Side-chain changes in a minibinder against an EthD domain-containing protein

The target is an EthD domain-containing protein from Polyporaceae.

Target sequence: MSAAATPTSKTAPDFRKDRVRVCGLMAKKQGVTDEEFSRHWREVHGPLFEGMEITKKNILLYEQHHYITAFDEGVAALGFDVVQYRGIAVFEAQSYEKIFEVFQSEEYKRIVLPDEANFIERSKTGFVAGDIVTFLKK

Starting binder sequence: GEEEDEAREYVFRIAELSQKQFELILEIYEKIDPDEMDDDERELVVSNIKYFEDIRDFVLDEMRKLGFSEEEIEEVERFFNEMIEKLRRRL

A model of the two together, with the target as the first chain:
Amino acid sequence: MSAAATPTSKTAPDFRKDRVRVCGLMAKKQGVTDEEFSRHWREVHGPLFEGMEITKKNILLYEQHHYITAFDEGVAALGFDVVQYRGIAVFEAQSYEKIFEVFQSEEYKRIVLPDEANFIERSKTGFVAGDIVTFLKK
Amino acid sequence: GEEEDEAREYVFRIAELSQKQFELILEIYEKIDPDEMDDDERELVVSNIKYFEDIRDFVLDEMRKLGFSEEEIEEVERFFNEMIEKLRRRL
């Protein structure tokens, strides 16, 4: 009798090795409305970041996730806290070094970094780096 | 060539985004009473003035390298200087 007749168990997916991800948890500057934050981020800051030569060289994916306050009551009703930040910037690249190189570049310091003060509260904005496990992909 | 076309697009894109950036920043500043501007608000205005001055100088230098006409360069210079002056008047 061979063990081949026994169903095999499914193992957990591995961490992705093809790219890494860093997320910015974007806090809104005091005195800026949610609409002003979202508009400036999408219409000015995002295009400035996307347009950099270092971004085009190093970044595989740049996305902005804009906070939707209309869901706050639903989130609370599910028993979760409603968060303070107003968006998530998503950066993917082949390595963490390639992502951090963008933020250390003279191009970023000239074009993008100074604009952050117009709409971002840096003291409450966080950057997180984490390995990716994909459970479902359609 | 294509490299020159991309460089020209990059320079124009920066100038275009600077205009949008200025317009949105100005909408925010118009909510602040100039007589009651605090130190952080004043420092932000000063910081934006320096930023637009730096971007202006960068854009004009790139336009000269790319062979834009003096008329085109002067028009862009006026555009930036008008924005900068409007910010200075808020101080």
């Amino acid at each position: 009798m061979s063990a081949a007749a026994t169903p095999t168990s499914k193992t957990a997916p591995d961490f992705r090795k093809d790219r890494v991800r860093v997320c910015g948890l974007m806090a809104k500057k005091q005195g800026v409305t949610d609409e002003e934050f979202s508009r400036h981020w999408r219409e000015v800051h995002g295009p400035l970041f996307e347009g950099m030569e270092i971004t085009k060289k190093n970044i595989l994916l740049y996305e902005q996730h804009h906070y939707i306050t209309a869901f706050d009551e639903g989130v609370a009703a599910l028993g979760f806290d409603v968060v303070q930040y107003r968006g998530i910037a998503v950066f993917e690249a082949q390595s963490y070094e390639k992502i951090f190189e963008v933020f250390q570049s003279e191009e970023y310091k000239r074009i993008v970094l100074p604009d952050e003060a117009n709409f971002i509260e840096r003291s409450k904005t966080g950057f997180v780096a984490g390995d990716i496990v994909t459970f479902l992909k359609k | 060539g294509e490299e020159e076309d991309e460089a020209r697009e990059y320079v124009f894109r920066i100038a275009e985004l600077s205009q949008k950036q200025f317009e949105l920043i100005l909408e925010i500043y118009e909510k602040i009473d100039p007589d009651e501007m605090d130190d952080d608000e004043r420092e932000l205005v000063v910081s934006n003035i320096k930023y637009f001055e730096d971007i202006r100088d960068f854009v004009l230098d790139e336009m000269r390298k790319l062979g834009f006409s003096e008329e085109e360069i002067e028009e862009v210079e006026r555009f930036f200087n008008e924005m900068i002056e409007k910010l200075r008047r808020r101080l």

All structures here, and all verdicts on whether a change strengthens, weakens or preserves binding, are computed rather than measured.

1. Does Tyr29Ala, in helix 1 of the starting binder, help or harm binding? Result: It harms predicted binding greatly, so the starting design remains the incumbent, the best so far. Tyr29 only grazes target Asn118, and alanine has no stable contact. Binder Lys31 also loses its hydrogen bond to the target's Gly31 backbone, and binder Leu44 leaves target Ala117, suggesting that the ring helps position other residues.

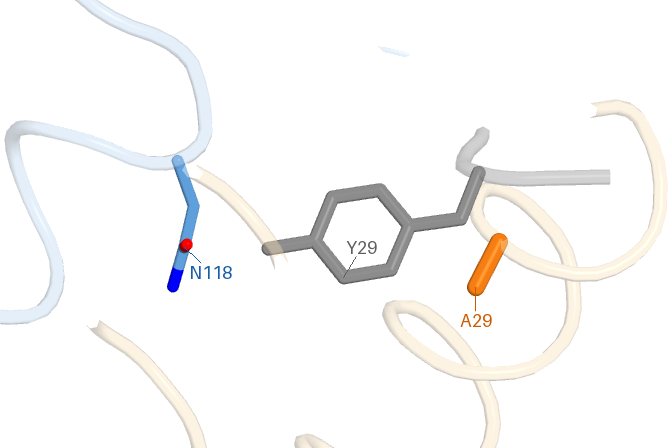
Tyr29Ala near target Asn118, with the old side chain gray, the new one orange and the target blue. Only one of the repeated predictions is pictured each time, with dashes for its possible hydrogen bonds; the discussion ignores those that don't recur across predictions.

2. What is the net effect of Leu24Phe, in helix 1? Result: Essentially none is predicted, and the incumbent stays. Leucine lies against target Arg39 and His40, whereas the larger ring reaches Val32, Glu36, His40, Asn118 and Phe119. Losses elsewhere may offset this: binder Tyr10 gives up its hydrogen bond to target Glu107, and binder Lys20 its salt bridge to target Glu43.

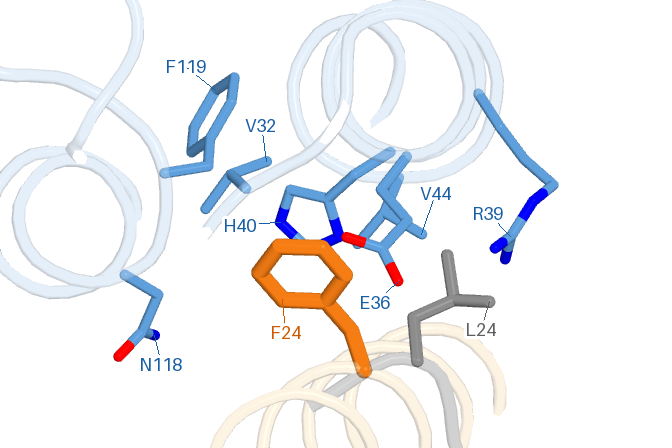
Leu24Phe among target Val32, Glu36, Arg39, His40, Asn118 and Phe119.

3. Would the helix 1 variant Arg13Asp bind less well than the incumbent? Result: No, it is predicted to bind about as well, and is not kept. Arginine merely brushes target Pro47, and aspartate finds no lasting partner, which may explain why reversing the charge is tolerated. Binder Tyr10 again loses its bond to target Glu107.

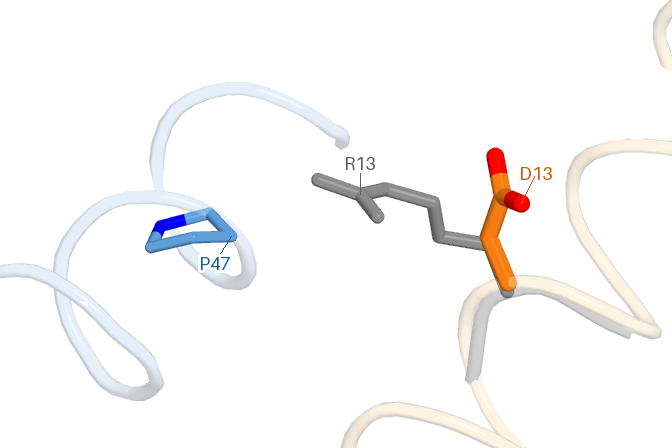
Arg13Asp beside target Pro47.

4. Is Leu44Asn, in helix 2, a good or a bad idea for binding? Result: A good idea; predicted affinity rises, and this variant becomes the incumbent. Leucine rests on target Ala117, while asparagine hydrogen-bonds to target Asn118. Pairing one amide with another plausibly suits this spot in the current design.

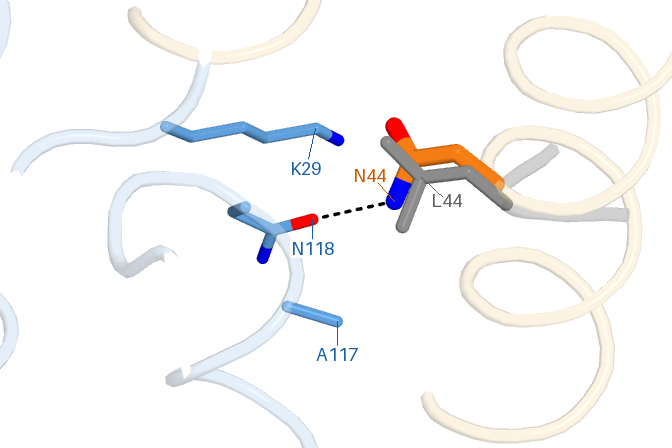
Leu44Asn with target Lys29, Ala117 and Asn118.

5. Does Gln21Ile, in helix 1, help or harm? Result: It harms modelled binding severely and is discarded. Glutamine contacts target Val44 and hydrogen-bonds to target Asp115. Isoleucine's side chain cannot make that bond, a possible cause, but the variant has no reliable bound structure to examine.

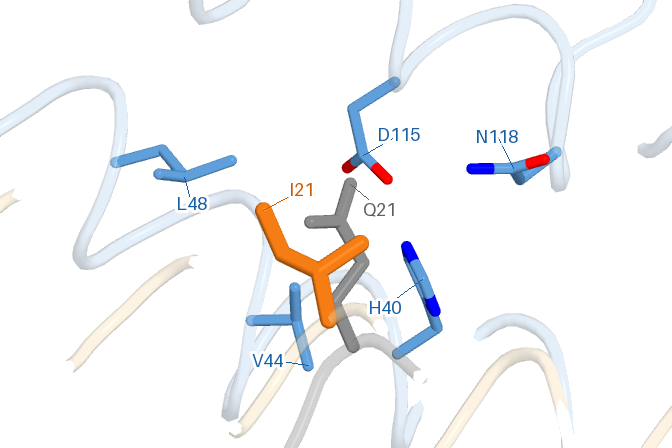
Gln21Ile with target His40, Val44, Leu48, Asp115 and Asn118.

6. What is the net effect of Gln21Ile + Leu24Phe + Ile55Leu + Phe58Tyr? Result: A net gain in predicted binding, and all four changes enter the incumbent. In helix 1, Ile21 meets target Val44 and Asp115 without the former hydrogen bond, and Phe24 spreads across target Val32, Glu36, His40, Asn118 and Phe119. In helix 2, Leu55 keeps target Ile111 but leaves Arg110, while Tyr58 adds Ile111 to its Arg110 contact. Binder Tyr10 gains target Met52 and a hydrogen bond to the Leu48 backbone, although binder Lys20 loses its salt bridge and Asn44 its hydrogen bond. Broader packing may outweigh these polar losses, but no single change can be credited. Ile21, damaging alone, is acceptable in this company.

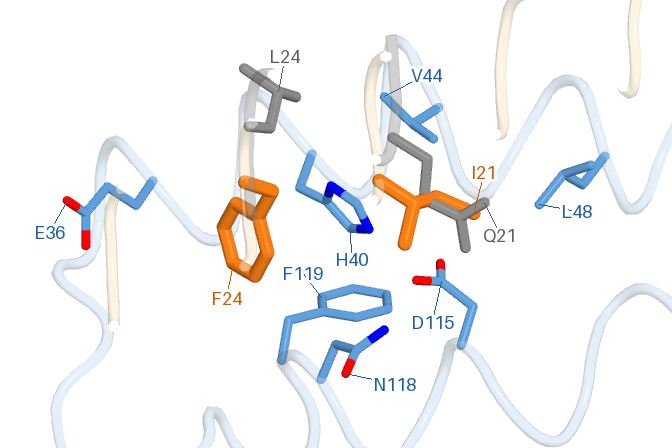
Leu24Phe and Gln21Ile among target Glu36, His40, Val44, Asp115, Asn118 and Phe119.

7. Would the reversal Asn44Leu bind less well than the incumbent? Result: No, about as well by prediction, so Asn44 stays. Asparagine now only skims target Lys29, Ala117 and Asn118, and leucine settles back against Ala117. With its hydrogen bond already gone, asparagine may have no advantage left to lose.

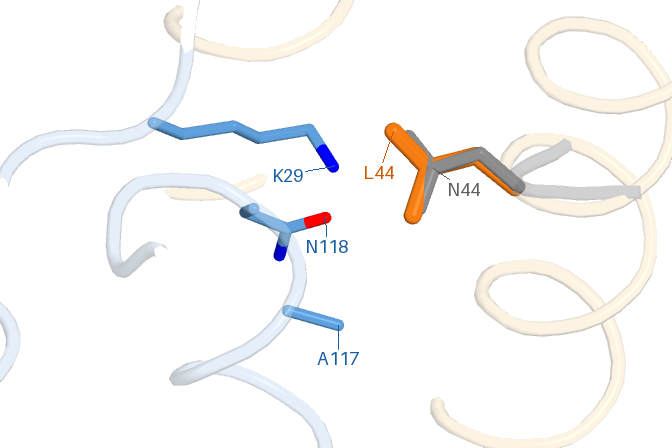
Asn44Leu with target Lys29, Ala117 and Asn118.

8. Is Leu17Gln + Asn48His + Leu55Trp + Tyr58Glu a good or a bad idea? Result: A bad one; computed binding drops sharply, and the incumbent stands. Beforehand, Leu17 in helix 1 covers target Val44, Pro47 and Leu48. In helix 2, Asn48 hydrogen-bonds to target Asn118, Leu55 touches target Ile111, and Tyr58 spans target Arg110 and Ile111. The variant cannot be placed with confidence. Polar groups facing nonpolar surfaces, or added bulk, could be responsible, but the effects cannot be separated.

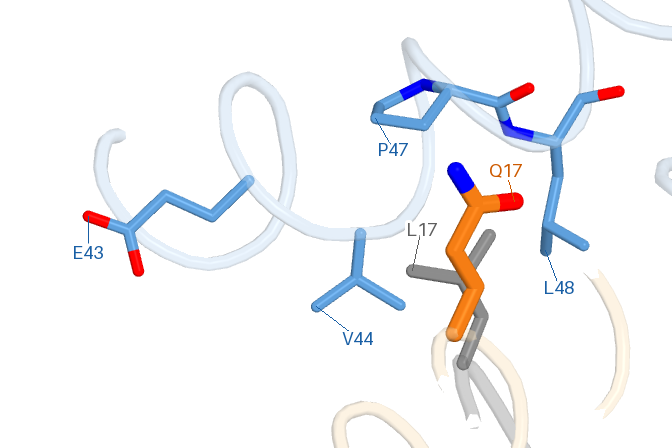
Leu17Gln, laid onto the earlier design's pose, near target Glu43, Val44, Pro47 and Leu48.

9. Does Leu55Phe, in helix 2, help or harm? Result: It is predicted to do great harm, and Leu55 stays. Both side chains touch target Ile111, but binder Tyr10 loses target Met52 and its bond to the Leu48 backbone. The rigid, bulkier ring may shift how the binder sits.

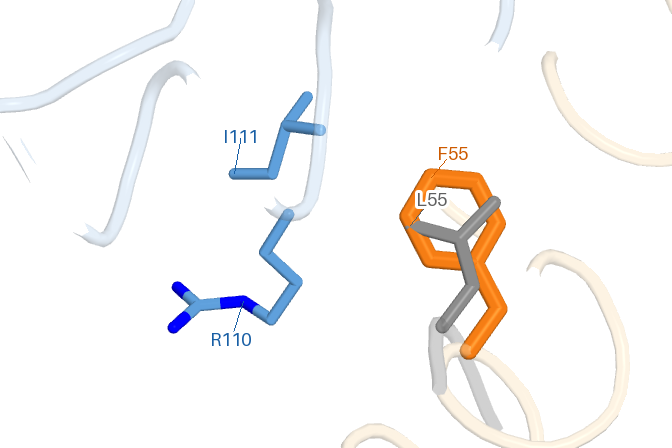
Leu55Phe beside target Arg110 and Ile111.

10. What net effect does Phe22Val, in helix 1, have? Result: A gain in computed binding, and Val22 joins the incumbent. Neither side chain has a persistent contact with the target, so the contacts do not explain the improvement.

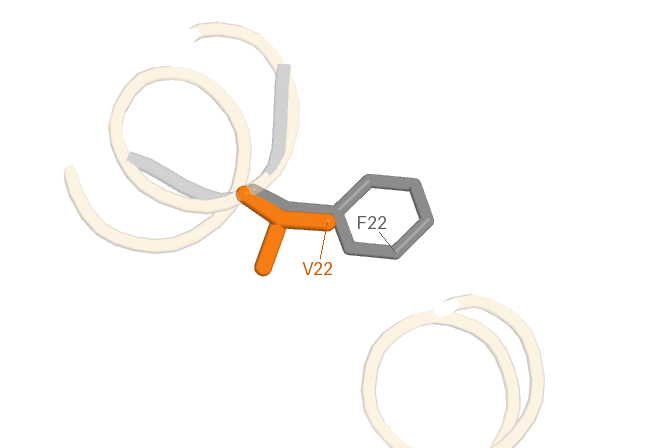
Phe22Val, with no target residue close enough to be drawn.

11. Would the reversal Phe24Leu bind less well than the incumbent? Result: Yes, far less well by prediction, so Phe24 is retained. Leucine holds on to target His40 but loses Val32, Glu36, Asn118 and Phe119. This isolates position 24: the ring's reach appears important in the present design, though it brought no net benefit in the starting one.

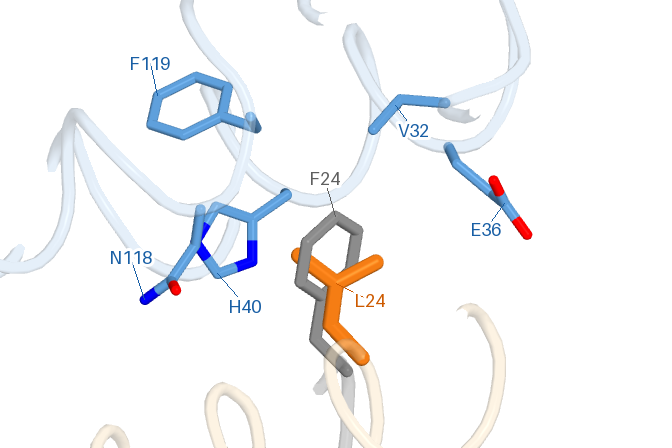
Phe24Leu among target Val32, Glu36, His40, Asn118 and Phe119.

12. Is Asn44His, in helix 2, a good or a bad idea? Result: Neither; predicted binding holds steady, and Asn44 stays. Histidine hydrogen-bonds to target Asn118, which asparagine now only brushes. A bond from this position is apparently not enough to improve every design.

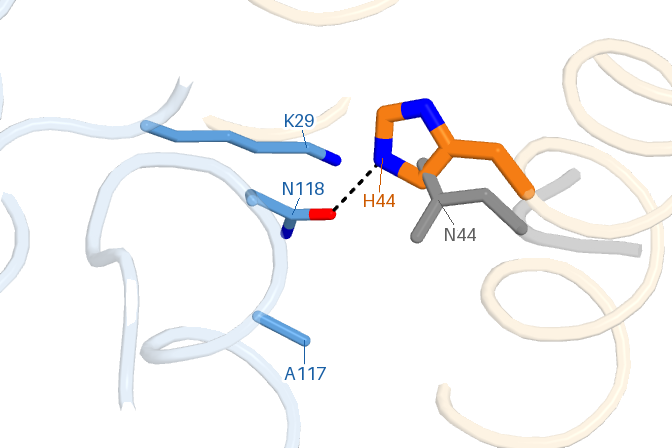
Asn44His with target Lys29, Ala117 and Asn118.

13. Does Ile28Asn, in helix 1, help or harm? Result: Neither, as modelled, and the incumbent is unchanged. Both side chains make glancing contact with target Gly31, Val32 and Glu36, and asparagine also grazes target Asn118. Contact this light may explain why either a nonpolar or a polar residue serves.

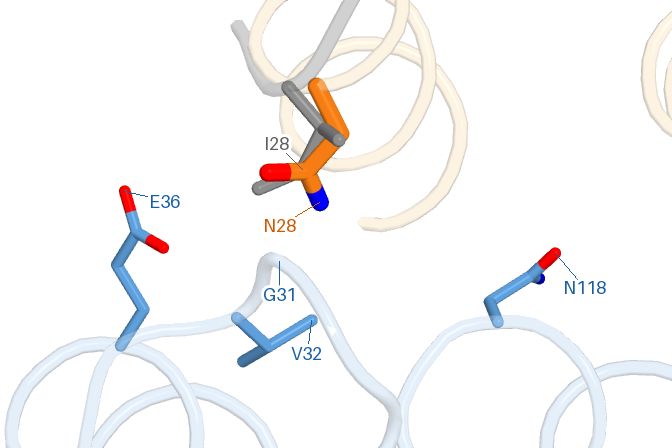
Ile28Asn near target Gly31, Val32, Glu36 and Asn118.

14. What is the net effect of Ile32Thr, in a binder loop? Result: No real effect is predicted, and Ile32 stays. Neither residue engages the target steadily, so the smaller, more polar side chain probably has little to disturb.

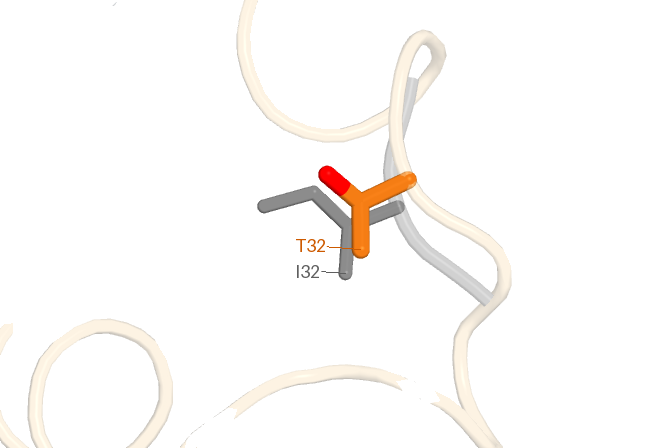
Ile32Thr, with no target residue near enough to show.

15. Would Glu6Ile + Tyr10Arg + Ile28Val + Tyr51His bind less well than the incumbent? Result: Yes, it is expected to bind much less well, and is dropped. In helix 1, Ile6 loses a faint contact with target Lys56, and Val28 sits more firmly against target Val32. Arg10 trades tyrosine's packing against target Gly51 and Met52, and its Leu48 backbone bond, for a Gly51 backbone bond and salt bridges to target Glu53 and Glu107. In helix 2, His51 keeps target Pro114 but loses Asp115 and Ile111, including the bond to the latter's backbone. The new salt bridges seem a poor substitute for the tyrosines, though no change is tested alone.

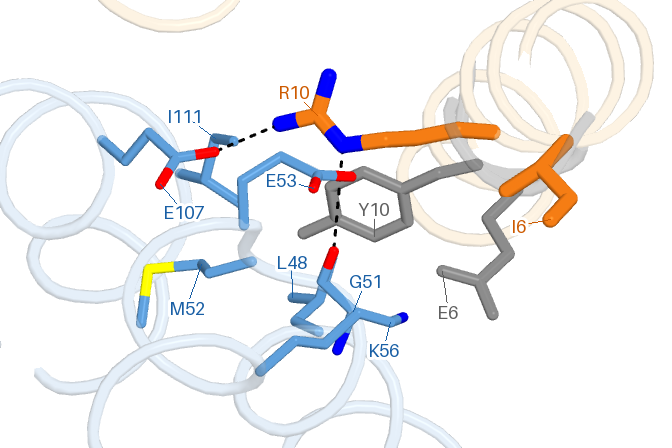
Tyr10Arg and Glu6Ile with target Leu48, Gly51, Met52, Glu53, Lys56 and Glu107.

16. Is Ile21Leu + Phe24Thr + Lys31Arg + Tyr51Arg a good or a bad idea? Result: A bad idea; predicted binding falls steeply, and the incumbent stands. The changes affect Ile21's contact with target His40, Val44 and Asp115, Phe24's broad patch around target His40, Lys31's salt bridge to target Glu36, and Tyr51's hold on target Ile111, Pro114 and Asp115. No dependable bound arrangement emerges. Losing the aromatic rings is a plausible cause, consistent with variant 11, but individual blame cannot be assigned.

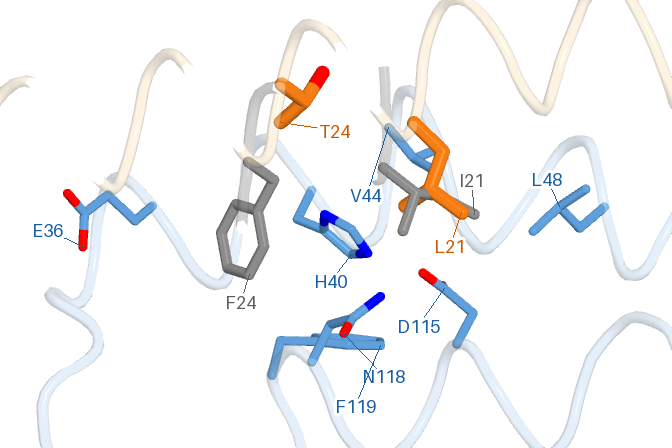
Phe24Thr and Ile21Leu among target Glu36, His40, Val44, Asp115, Asn118 and Phe119.

17. Does Ala7Asn, in helix 1, help or harm? Result: Neither; computed binding is about the same, and Ala7 stays. Alanine has no regular partner and asparagine only just reaches target Glu53, suggesting a peripheral position.

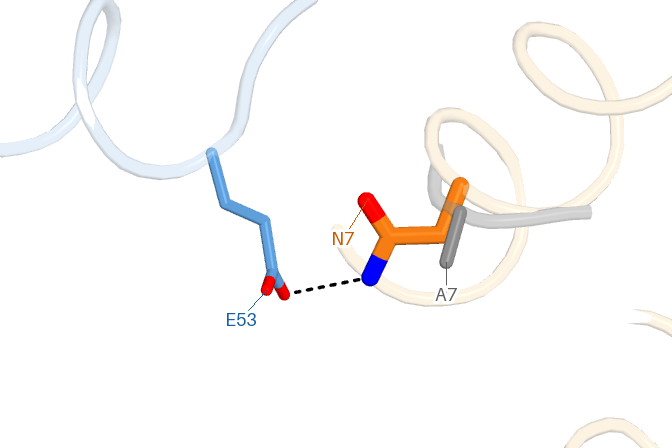
Ala7Asn beside target Glu53.

The best design overall is variant 10, which carries Gln21Ile + Phe22Val + Leu24Phe + Leu44Asn + Ile55Leu + Phe58Tyr. It is predicted to bind far better than the starting design, with a confidently modelled interface.

Final binder sequence: GEEEDEAREYVFRIAELSQKIVEFILEIYEKIDPDEMDDDERENVVSNIKYFEDLRDYVLDEMRKLGFSEEEIEEVERFFNEMIEKLRRRL

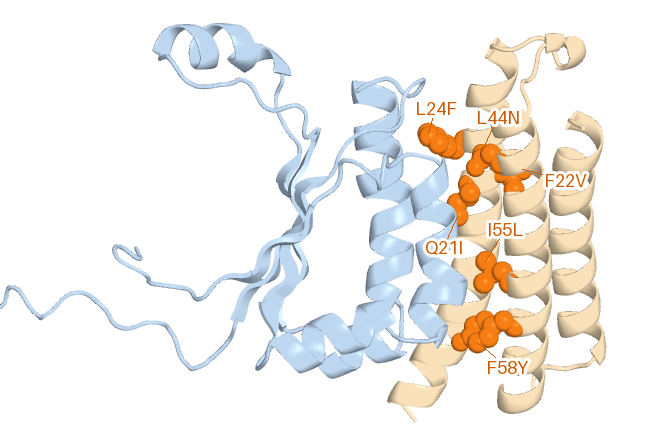
The final complex, with the target pale blue, the binder pale orange and side chains that differ from the start as orange spheres.

The predictions favor a largely nonpolar and aromatic binder face, supported by polar links. On helix 1, that means phenylalanine at 24 to span the target's His40 and Phe119 patch, leucine at 17 over target Val44, Pro47 and Leu48, and tyrosine at 10 against target Met52 and the Leu48 backbone. Isoleucine at 21 suits target Val44 alongside the changes that accompanied it, but not alone. Binder Lys20 and Ile25 lean on target Val44 and Asn118 respectively, and binder Lys31 pairs with target Glu36.

On helix 2, the favored design has asparagine at 48 to hydrogen-bond with target Asn118, and tyrosines at 51 and 58 with leucine at 55 around target Ile111. Binder positions 7, 13, 28 and 32 tolerate the single changes tried, as does 44 in the later designs. The predictions argue against shrinking binder Phe24, placing an aromatic ring at 55, or replacing several packing residues with polar or charged ones at once. Residues with little target contact also count, since the models prefer valine to phenylalanine at binder position 22 and strongly prefer tyrosine to alanine at 29.